# Mutating a helical minibinder against a DUF1320 domain protein

A largely helical surface that mixes nonpolar side chains with charged ones poses a chemical problem. A binder must cover the former while finding partners for the latter, since a charge stripped of water is costly unless it is paired. The target here, a DUF1320 domain-containing protein from Ignavibacteria, presents such a surface to a 68-residue minibinder. All structures and all effects of mutation described here are computed, not measured.

Target sequence: MYCSLADLQKRISVQEIIRLVSDSGSEPDFEDTSDAGRLLVEAAIISAGTEIDFACAGRYTVPLSPIPARIVDICVDISVYNLFKRRFRDIPELIVKQYDDAKKELNEIAKGNRILNVNTSEENSPGGGMAVNKTNADKTYNLEGYL

Starting binder sequence: DDLEEEAKKLFERLRKLEKNGDAFDDFGDQFERAVESGNRKKLKSFLRRLKELLERVIEAAEKKKKKQ

The starting binder meets the target through its second and third helices. Every mutation is made in the binder, and each variant is built from and compared with the current lead, the best design up to that point.

## 1. p.Ser45Val/p.Phe46Ala

The p.Ser45Val/p.Phe46Ala variant is predicted to bind more strongly than the starting design. In helix 3, Ser45 donates a hydrogen bond to the target's Asp53, whereas valine packs against its Thr50, Asp53 and Phe54. Alanine at binder position 46 still reaches Phe54, as the larger phenylalanine does. Compact nonpolar side chains may fit better around this ring, although the individual contributions are unresolved. Both mutations enter the current lead.

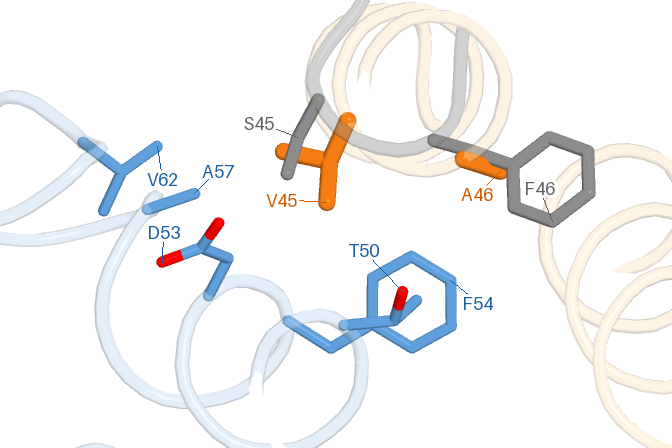
Close-up of p.Ser45Val/p.Phe46Ala near target Thr50, Asp53 and Phe54, with old side chains gray, new ones orange and target residues blue. These views use one predicted model apiece and draw its polar contacts as dashes; the description keeps to bonds found in a majority of the models.

## 2. p.Arg49Gln/p.Leu50Tyr

Should the binder carry p.Arg49Gln/p.Leu50Tyr, its predicted affinity falls sharply. The lead's Arg49, in helix 3, lies across target Ile46, Gly49 and Thr50 and forms a salt bridge with Asp53; binder Leu50 has no stable target contact. The variant cannot be placed reliably on the target, so its contacts are unknown. Loss of the charge pair is a plausible contributor.

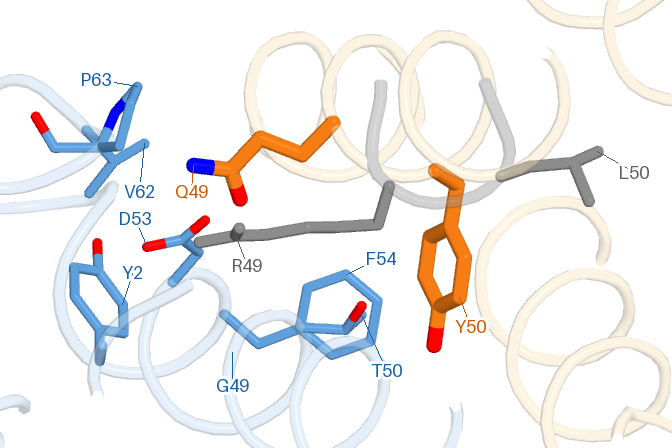
The p.Arg49Gln/p.Leu50Tyr variant laid onto the earlier pose, near target Gly49, Thr50 and Asp53.

## 3. p.Leu50Tyr/p.Lys67Arg

After p.Leu50Tyr/p.Lys67Arg, the modelled affinity is lower. Near the end of helix 3, arginine preserves lysine's salt bridge to target Asp32 and adds a hydrogen bond to Ser34. The binder's Tyr50, like the leucine it replaces, has no lasting hold on the target. These contacts do not explain the decline; the larger ring may disturb the binder's own packing.

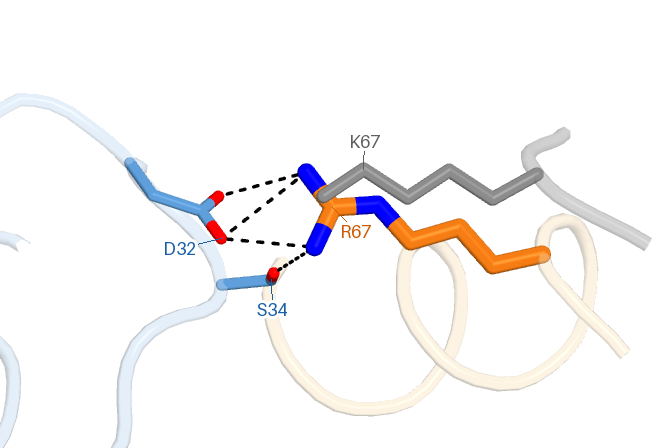
Close-up of p.Lys67Arg with target Asp32 and Ser34.

## 4. p.Asp26His/p.Phe27Leu

Within helix 2, p.Asp26His/p.Phe27Leu is predicted to disfavor binding strongly. Histidine retains aspartate's hydrogen bond to target Ser47 but, lacking a negative charge, forfeits the salt bridge to Lys85. Binder Phe27 spans target Ala43, Ile46 and Ser47, while leucine reaches only Ser47, and the binder shifts. Either the missing charge or the reduced nonpolar coverage could be responsible.

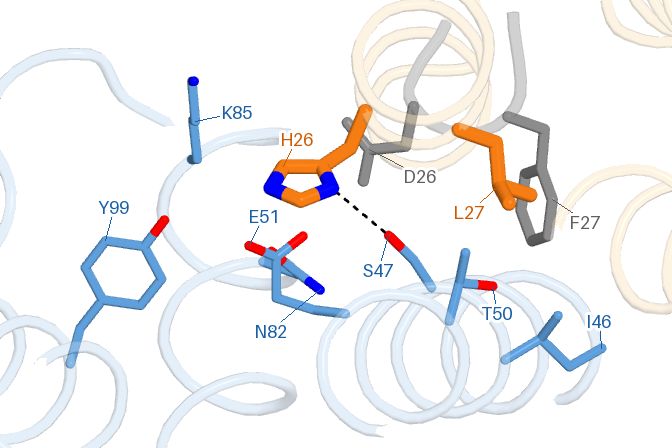
Close-up of p.Asp26His/p.Phe27Leu with target Ile46, Ser47 and Lys85.

## 5. p.Leu53Phe/p.Val57Ile

The mutant p.Leu53Phe/p.Val57Ile is classified by prediction as affinity-reducing. In helix 3, Leu53 rests on target Ala43, and phenylalanine extends this contact to Leu39, Glu42 and Ile46. At binder position 57, both valine and isoleucine merely graze target Leu39. Broader contact thus brings no benefit, perhaps because the added bulk crowds the opposing helix.

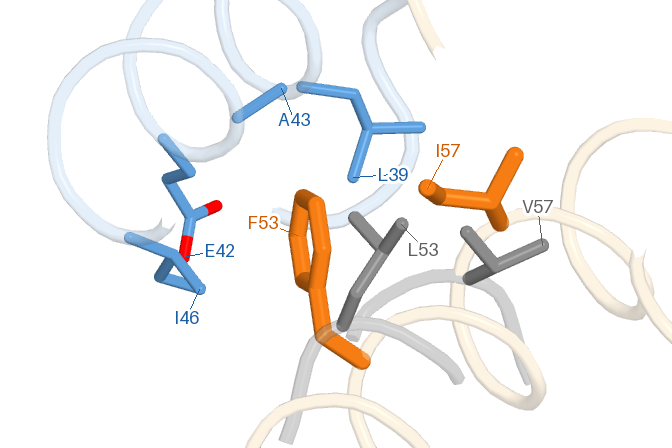
Close-up of p.Leu53Phe/p.Val57Ile with target Leu39, Glu42, Ala43 and Ile46.

## 6. p.Gln30Arg/p.Arg56Lys

The p.Gln30Arg/p.Arg56Lys variant is expected to bind far less strongly than the current lead. Gln30, in helix 2, hydrogen-bonds to target Glu51 and to the backbone and side chain of Ser47, while packing against Thr50 and Phe54. Arginine gains a salt bridge to Glu51 but gives up the backbone bond and the packing on Thr50 and Phe54. Binder Lys56 keeps the salt bridge to target Glu42.

The binder shifts, drawing its Phe27 off target Ala43 and Ile46. The new charge pair apparently does not make up for the poorer fit.

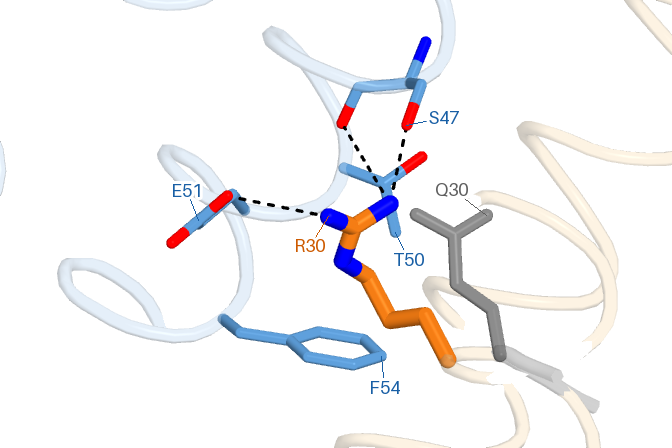
Close-up of p.Gln30Arg with target Ser47, Thr50, Glu51 and Phe54.

## 7. p.Gln30Leu/p.Arg48Gln

With p.Gln30Leu/p.Arg48Gln, the binder's predicted affinity falls. Leucine packs among the same target residues as Gln30 but cannot reproduce its hydrogen bonds. In helix 3, glutamine at position 48 loses arginine's salt bridge to target Asp53. Again the binder moves and its Phe27 leaves target Ala43 and Ile46, suggesting that Gln30 helps position helix 2, though neither replacement is tested alone.

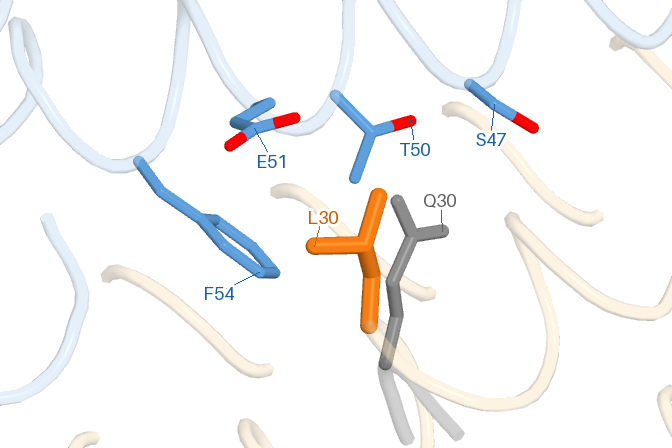
Close-up of p.Gln30Leu with target Ser47, Thr50, Glu51 and Phe54.

## 8. p.Lys8Glu/p.Val45Ala

After p.Lys8Glu/p.Val45Ala, the computed affinity is much lower. Position 8, in helix 1, stays clear of the target with either charge. Alanine at 45 loses valine's packing against target Thr50, Asp53 and Phe54, and binder Arg48 parts from Asp53. The missing methyl groups offer the more direct explanation, although an indirect effect of the charge reversal remains possible.

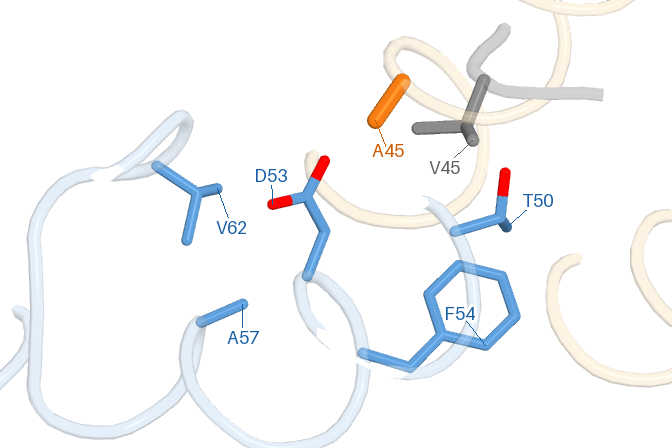
Close-up of p.Val45Ala with target Thr50, Asp53 and Phe54.

## 9. p.Lys42Asn/p.Glu52Asp

The helix 3 pair p.Lys42Asn/p.Glu52Asp strongly disfavors binding in the prediction. The lead's Lys42 lies against target Phe54; in a displaced pose, asparagine instead hydrogen-bonds to the target backbone at Ala57, Tyr60 and Val62. Binder Glu52 reaches the backbone of target Met1 and packs on Ile46, but aspartate, one methylene shorter, does neither. The new hydrogen bonds seem poor compensation for the reach lost at these positions.

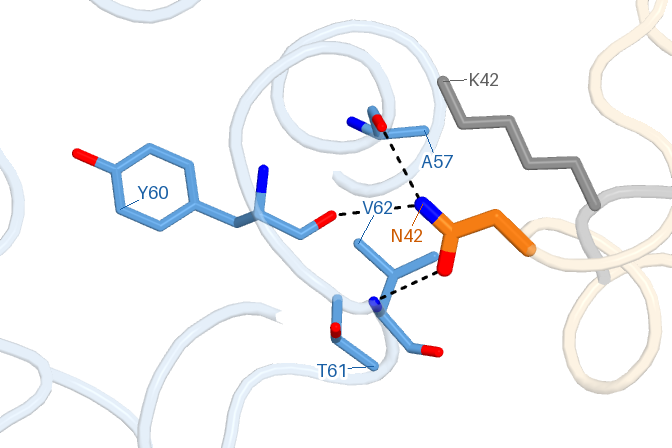
Close-up of p.Lys42Asn with target Ala57, Tyr60 and Val62, the old binder laid onto the new pose.

## 10. p.Phe27Ile/p.Val45Ala

Prediction classes p.Phe27Ile/p.Val45Ala as strongly affinity-reducing. Isoleucine keeps Phe27's contacts with target Ala43 and Ser47 but misses Ile46. Binder Ala45 abandons valine's patch and only brushes target Pro63. As the pose changes, the binder's Lys42 and Ala46 also leave target Phe54. Nonpolar packing is thinned on both binding helices, which probably accounts for the loss.

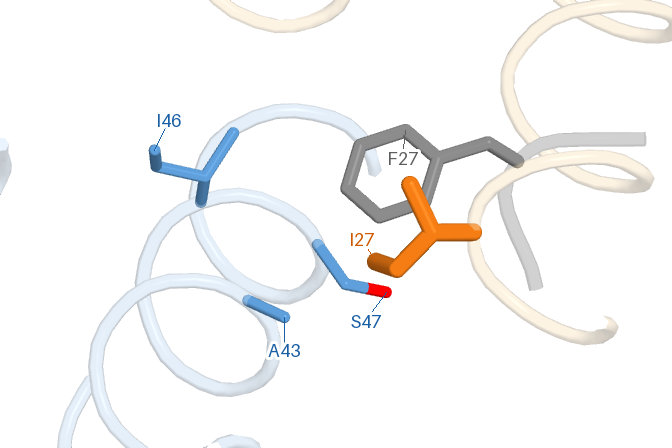
Close-up of p.Phe27Ile with target Ala43, Ile46 and Ser47.

## 11. p.Arg49Gln

Assessed alone, p.Arg49Gln is predicted to bind far more weakly than the current lead. Glutamine still packs against target Ile46 and Thr50, but it loses Gly49 and replaces the salt bridge to Asp53 with a hydrogen bond. Farther along helix 3, binder Lys63 releases target Asp32 and Ser34. This single mutation indicates that a shorter, neutral donor is no substitute for arginine facing this carboxylate.

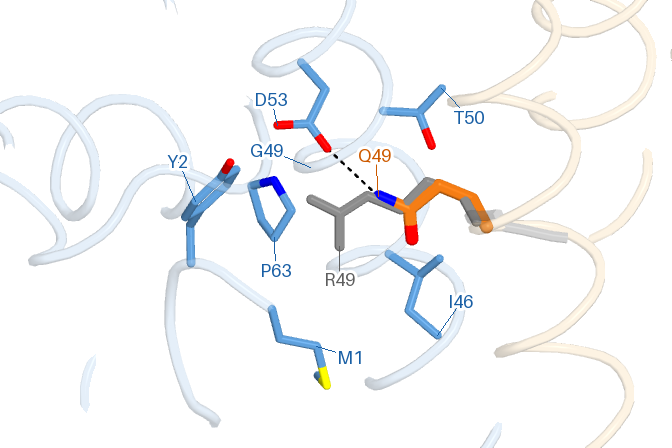
Close-up of p.Arg49Gln with target Ile46, Gly49, Thr50 and Asp53.

## 12. p.Lys42Leu/p.Lys64Arg

Should the binder carry p.Lys42Leu/p.Lys64Arg, its affinity is expected to rise. Leucine packs against target Phe54 as lysine does, but brings no charge near the ring. Late in helix 3, Arg64 keeps lysine's packing on target Ser34 and adds a hydrogen bond to its backbone. Binder Arg56 and Lys67 also gain hydrogen bonds to this target loop, at Thr33 and Ser34, although Arg56 now lies near the like-charged target Arg38. Either mutation may supply the benefit, and both join the current lead.

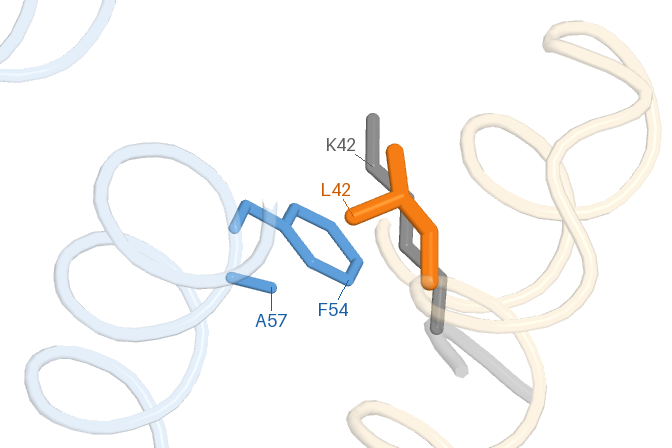
Close-up of p.Lys42Leu with target Phe54 and Ala57.

## 13. p.Ala46Leu/p.Lys63Arg

After p.Ala46Leu/p.Lys63Arg, the predicted affinity is far lower. The binder's Ala46 sits against target Phe54, whereas leucine loses the ring and scarcely meets Thr50. Arginine at 63 retains the salt bridge to target Asp32 but moves its hydrogen bond from Thr33 to Ser34, and binder Arg64 and Lys67 lose theirs to Ser34. Crowding at position 46 would agree with variant 1, but competition for the loop is also plausible.

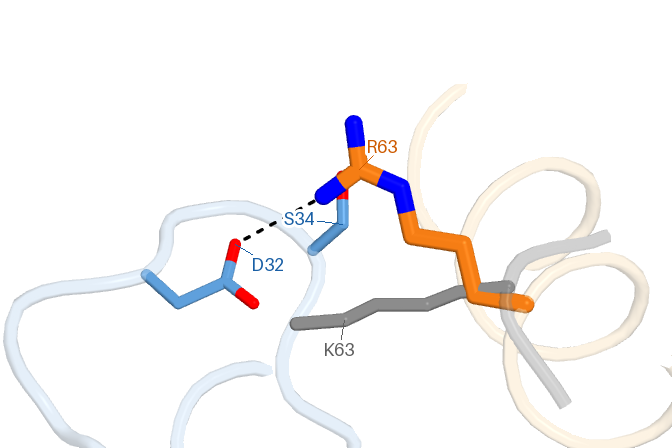
Close-up of p.Lys63Arg with target Asp32 and Ser34, the old binder laid onto the new pose.

## 14. p.Asp25Leu

Within helix 2, p.Asp25Leu has an essentially neutral influence on predicted binding, and it is not retained. Neither side chain engages the target steadily. The hydrogen bond between binder Asp26 and target Ser47 disappears, as it does in many of the weaker variants, so its loss alone is unlikely to explain their decline.

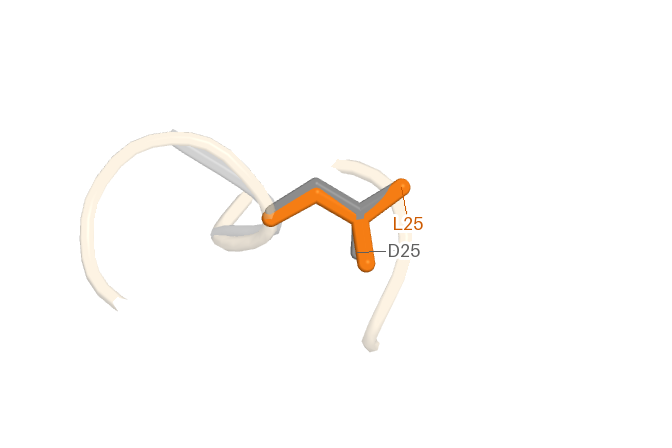
Close-up of p.Asp25Leu, with no target residue near enough to be drawn.

## 15. p.Ala34Ile/p.Lys41Arg

The mutant p.Ala34Ile/p.Lys41Arg is computed to be strongly affinity-reducing. In helix 2, isoleucine contacts target Phe54 as alanine does. In helix 3, Lys41 only skims target Ala57, while arginine hydrogen-bonds to the backbone of Val62. The binder is displaced, with its Gln30 leaving target Phe54 and its Val45 leaving Asp53. Extra bulk beside the ring may push the binder aside, or the arginine may pull it.

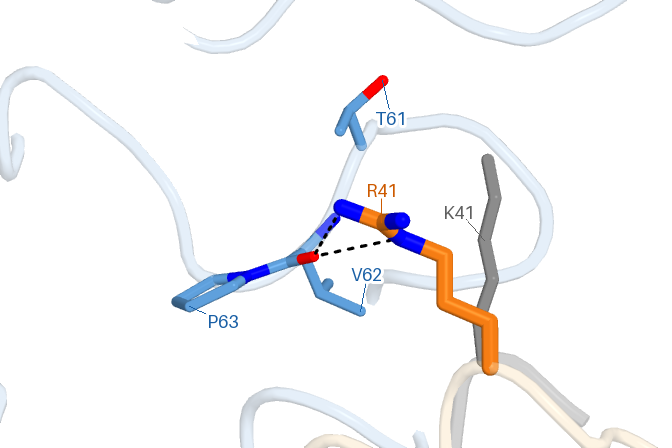
Close-up of p.Lys41Arg with target Thr61, Val62 and Pro63, the old binder laid onto the new pose.

## 16. p.Arg48Pro/p.Arg56Lys

The p.Arg48Pro/p.Arg56Lys variant is modelled as binding much less strongly than the current lead. Proline removes Arg48's salt bridge to target Asp53 and its packing on Pro63; lacking an amide hydrogen, it probably also distorts helix 3. Binder Lys56 still pairs with target Glu42 but loses the hydrogen bond to the Thr33 backbone, and the pose shifts. Proline is the likelier cause, though p.Arg56Lys also occurs in the much weaker variant 6.

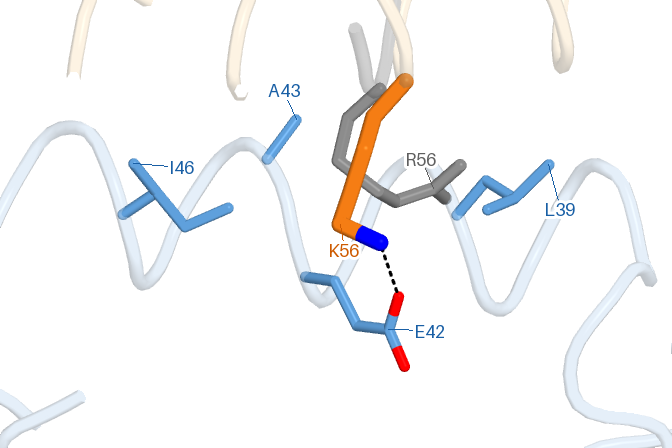
Close-up of p.Arg56Lys with target Leu39, Glu42 and Ile46, the old binder laid onto the new pose.

## 17. p.Arg49Gln

If p.Arg49Gln is introduced into the lead from variant 12, predicted affinity falls, though less steeply than in variant 11. Glutamine keeps its packing on target Ile46 and Thr50 and now hydrogen-bonds to the Ile46 backbone, no longer contacting Asp53. Both backgrounds lose that salt bridge, which supports a need for positive charge here.

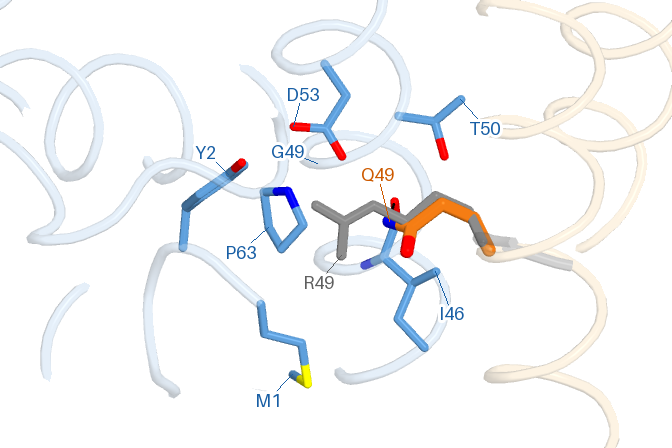
Close-up of p.Arg49Gln with target Ile46, Thr50 and Asp53.

## 18. p.Ala23Val

After p.Ala23Val, the predicted affinity is higher. In helix 2, alanine makes only marginal contact with target Leu40, Ala43 and Arg86, whereas valine packs against Leu39. The neighboring binder Asp22 gains a salt bridge to target Arg86, despite nearing the like-charged target Asp23. Binder Phe24 leaves target Ala43. The gain belongs to valine and may reflect both its own packing and the new charge pair. This variant becomes the current lead.

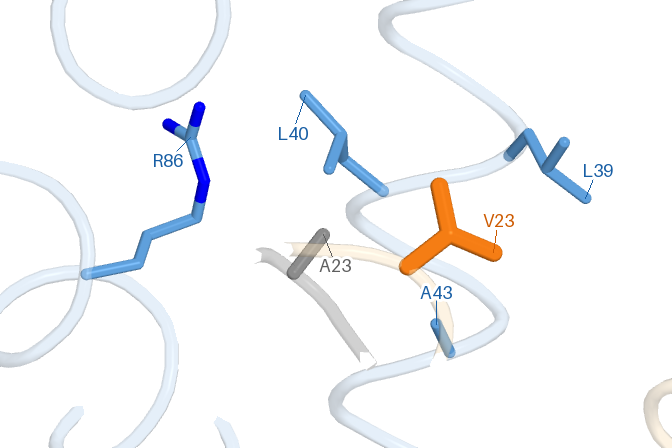
Close-up of p.Ala23Val with target Leu39, Leu40, Ala43 and Arg86.

## 19. p.Lys67Arg

On its own, p.Lys67Arg leaves predicted binding about the same and is not adopted. Both side chains form a salt bridge with target Asp32 and a hydrogen bond with Ser34, so either cation appears to serve. This points to p.Leu50Tyr as the liability in variant 3, although the backgrounds differ.

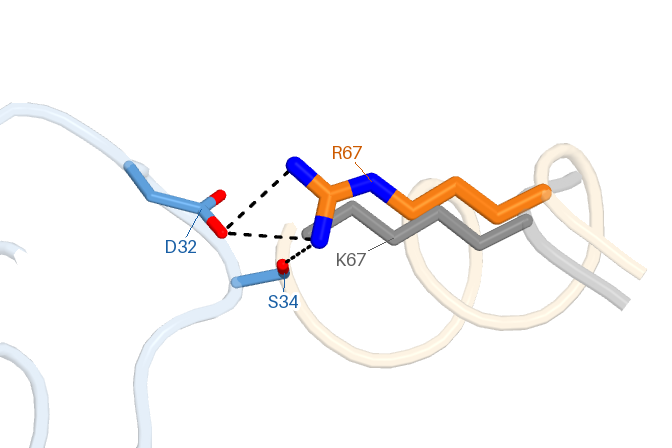
Close-up of p.Lys67Arg with target Asp32 and Ser34, the old binder laid onto the new pose.

## What the target asks of a binder

The best design overall is variant 18, carrying p.Ala23Val/p.Lys42Leu/p.Ser45Val/p.Phe46Ala/p.Lys64Arg. It is predicted to bind far more strongly than the starting design, and its interface is modelled with confidence.

Final binder sequence: DDLEEEAKKLFERLRKLEKNGDVFDDFGDQFERAVESGNRKLLKVALRRLKELLERVIEAAEKRKKKQ

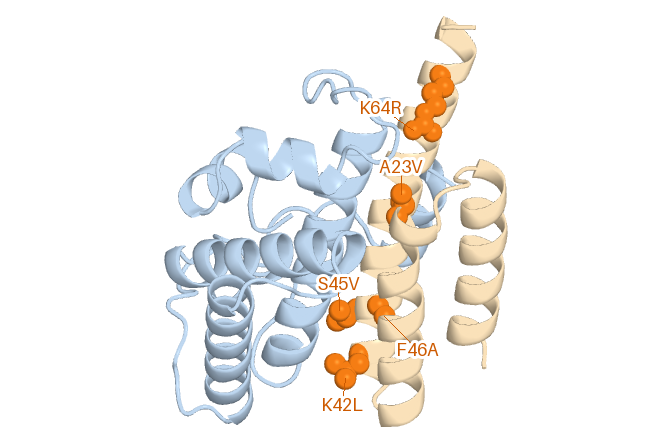
The whole final complex, with the target pale blue, the binder pale orange and side chains that differ from the start as orange spheres.

The predictions favor closely fitted nonpolar side chains around target Phe54: leucine at binder position 42, valine at 45 and alanine at 34 and 46. Along the target helix bearing Leu39, Ala43 and Ile46, they favor the binder's Val23, Phe27 and Leu53. Between these patches, binder Gln30 combines packing with hydrogen bonds to target Ser47 and Glu51.

Among charged positions, the evidence is clearest for binder Arg49 opposite target Asp53. The favored design also pairs its Arg56 with target Glu42, its Asp26 with target Lys85 and its Asp22 with target Arg86. Binder Glu52 reaches the target's N-terminal backbone, while Lys63, Arg64 and a cation at 67 engage the target loop from Asp32 to Ser34.

The predictions discourage neutralizing binder position 49 and, less certainly because the mutations come in pairs, shrinking 27, 45 or 52, enlarging 34, 46, 50 or 53, replacing Gln30, or placing proline within helix 3. Above all, they favor keeping the existing packing and charge pairs in place, since new contacts bought by displacing the binder consistently accompany weaker modelled binding.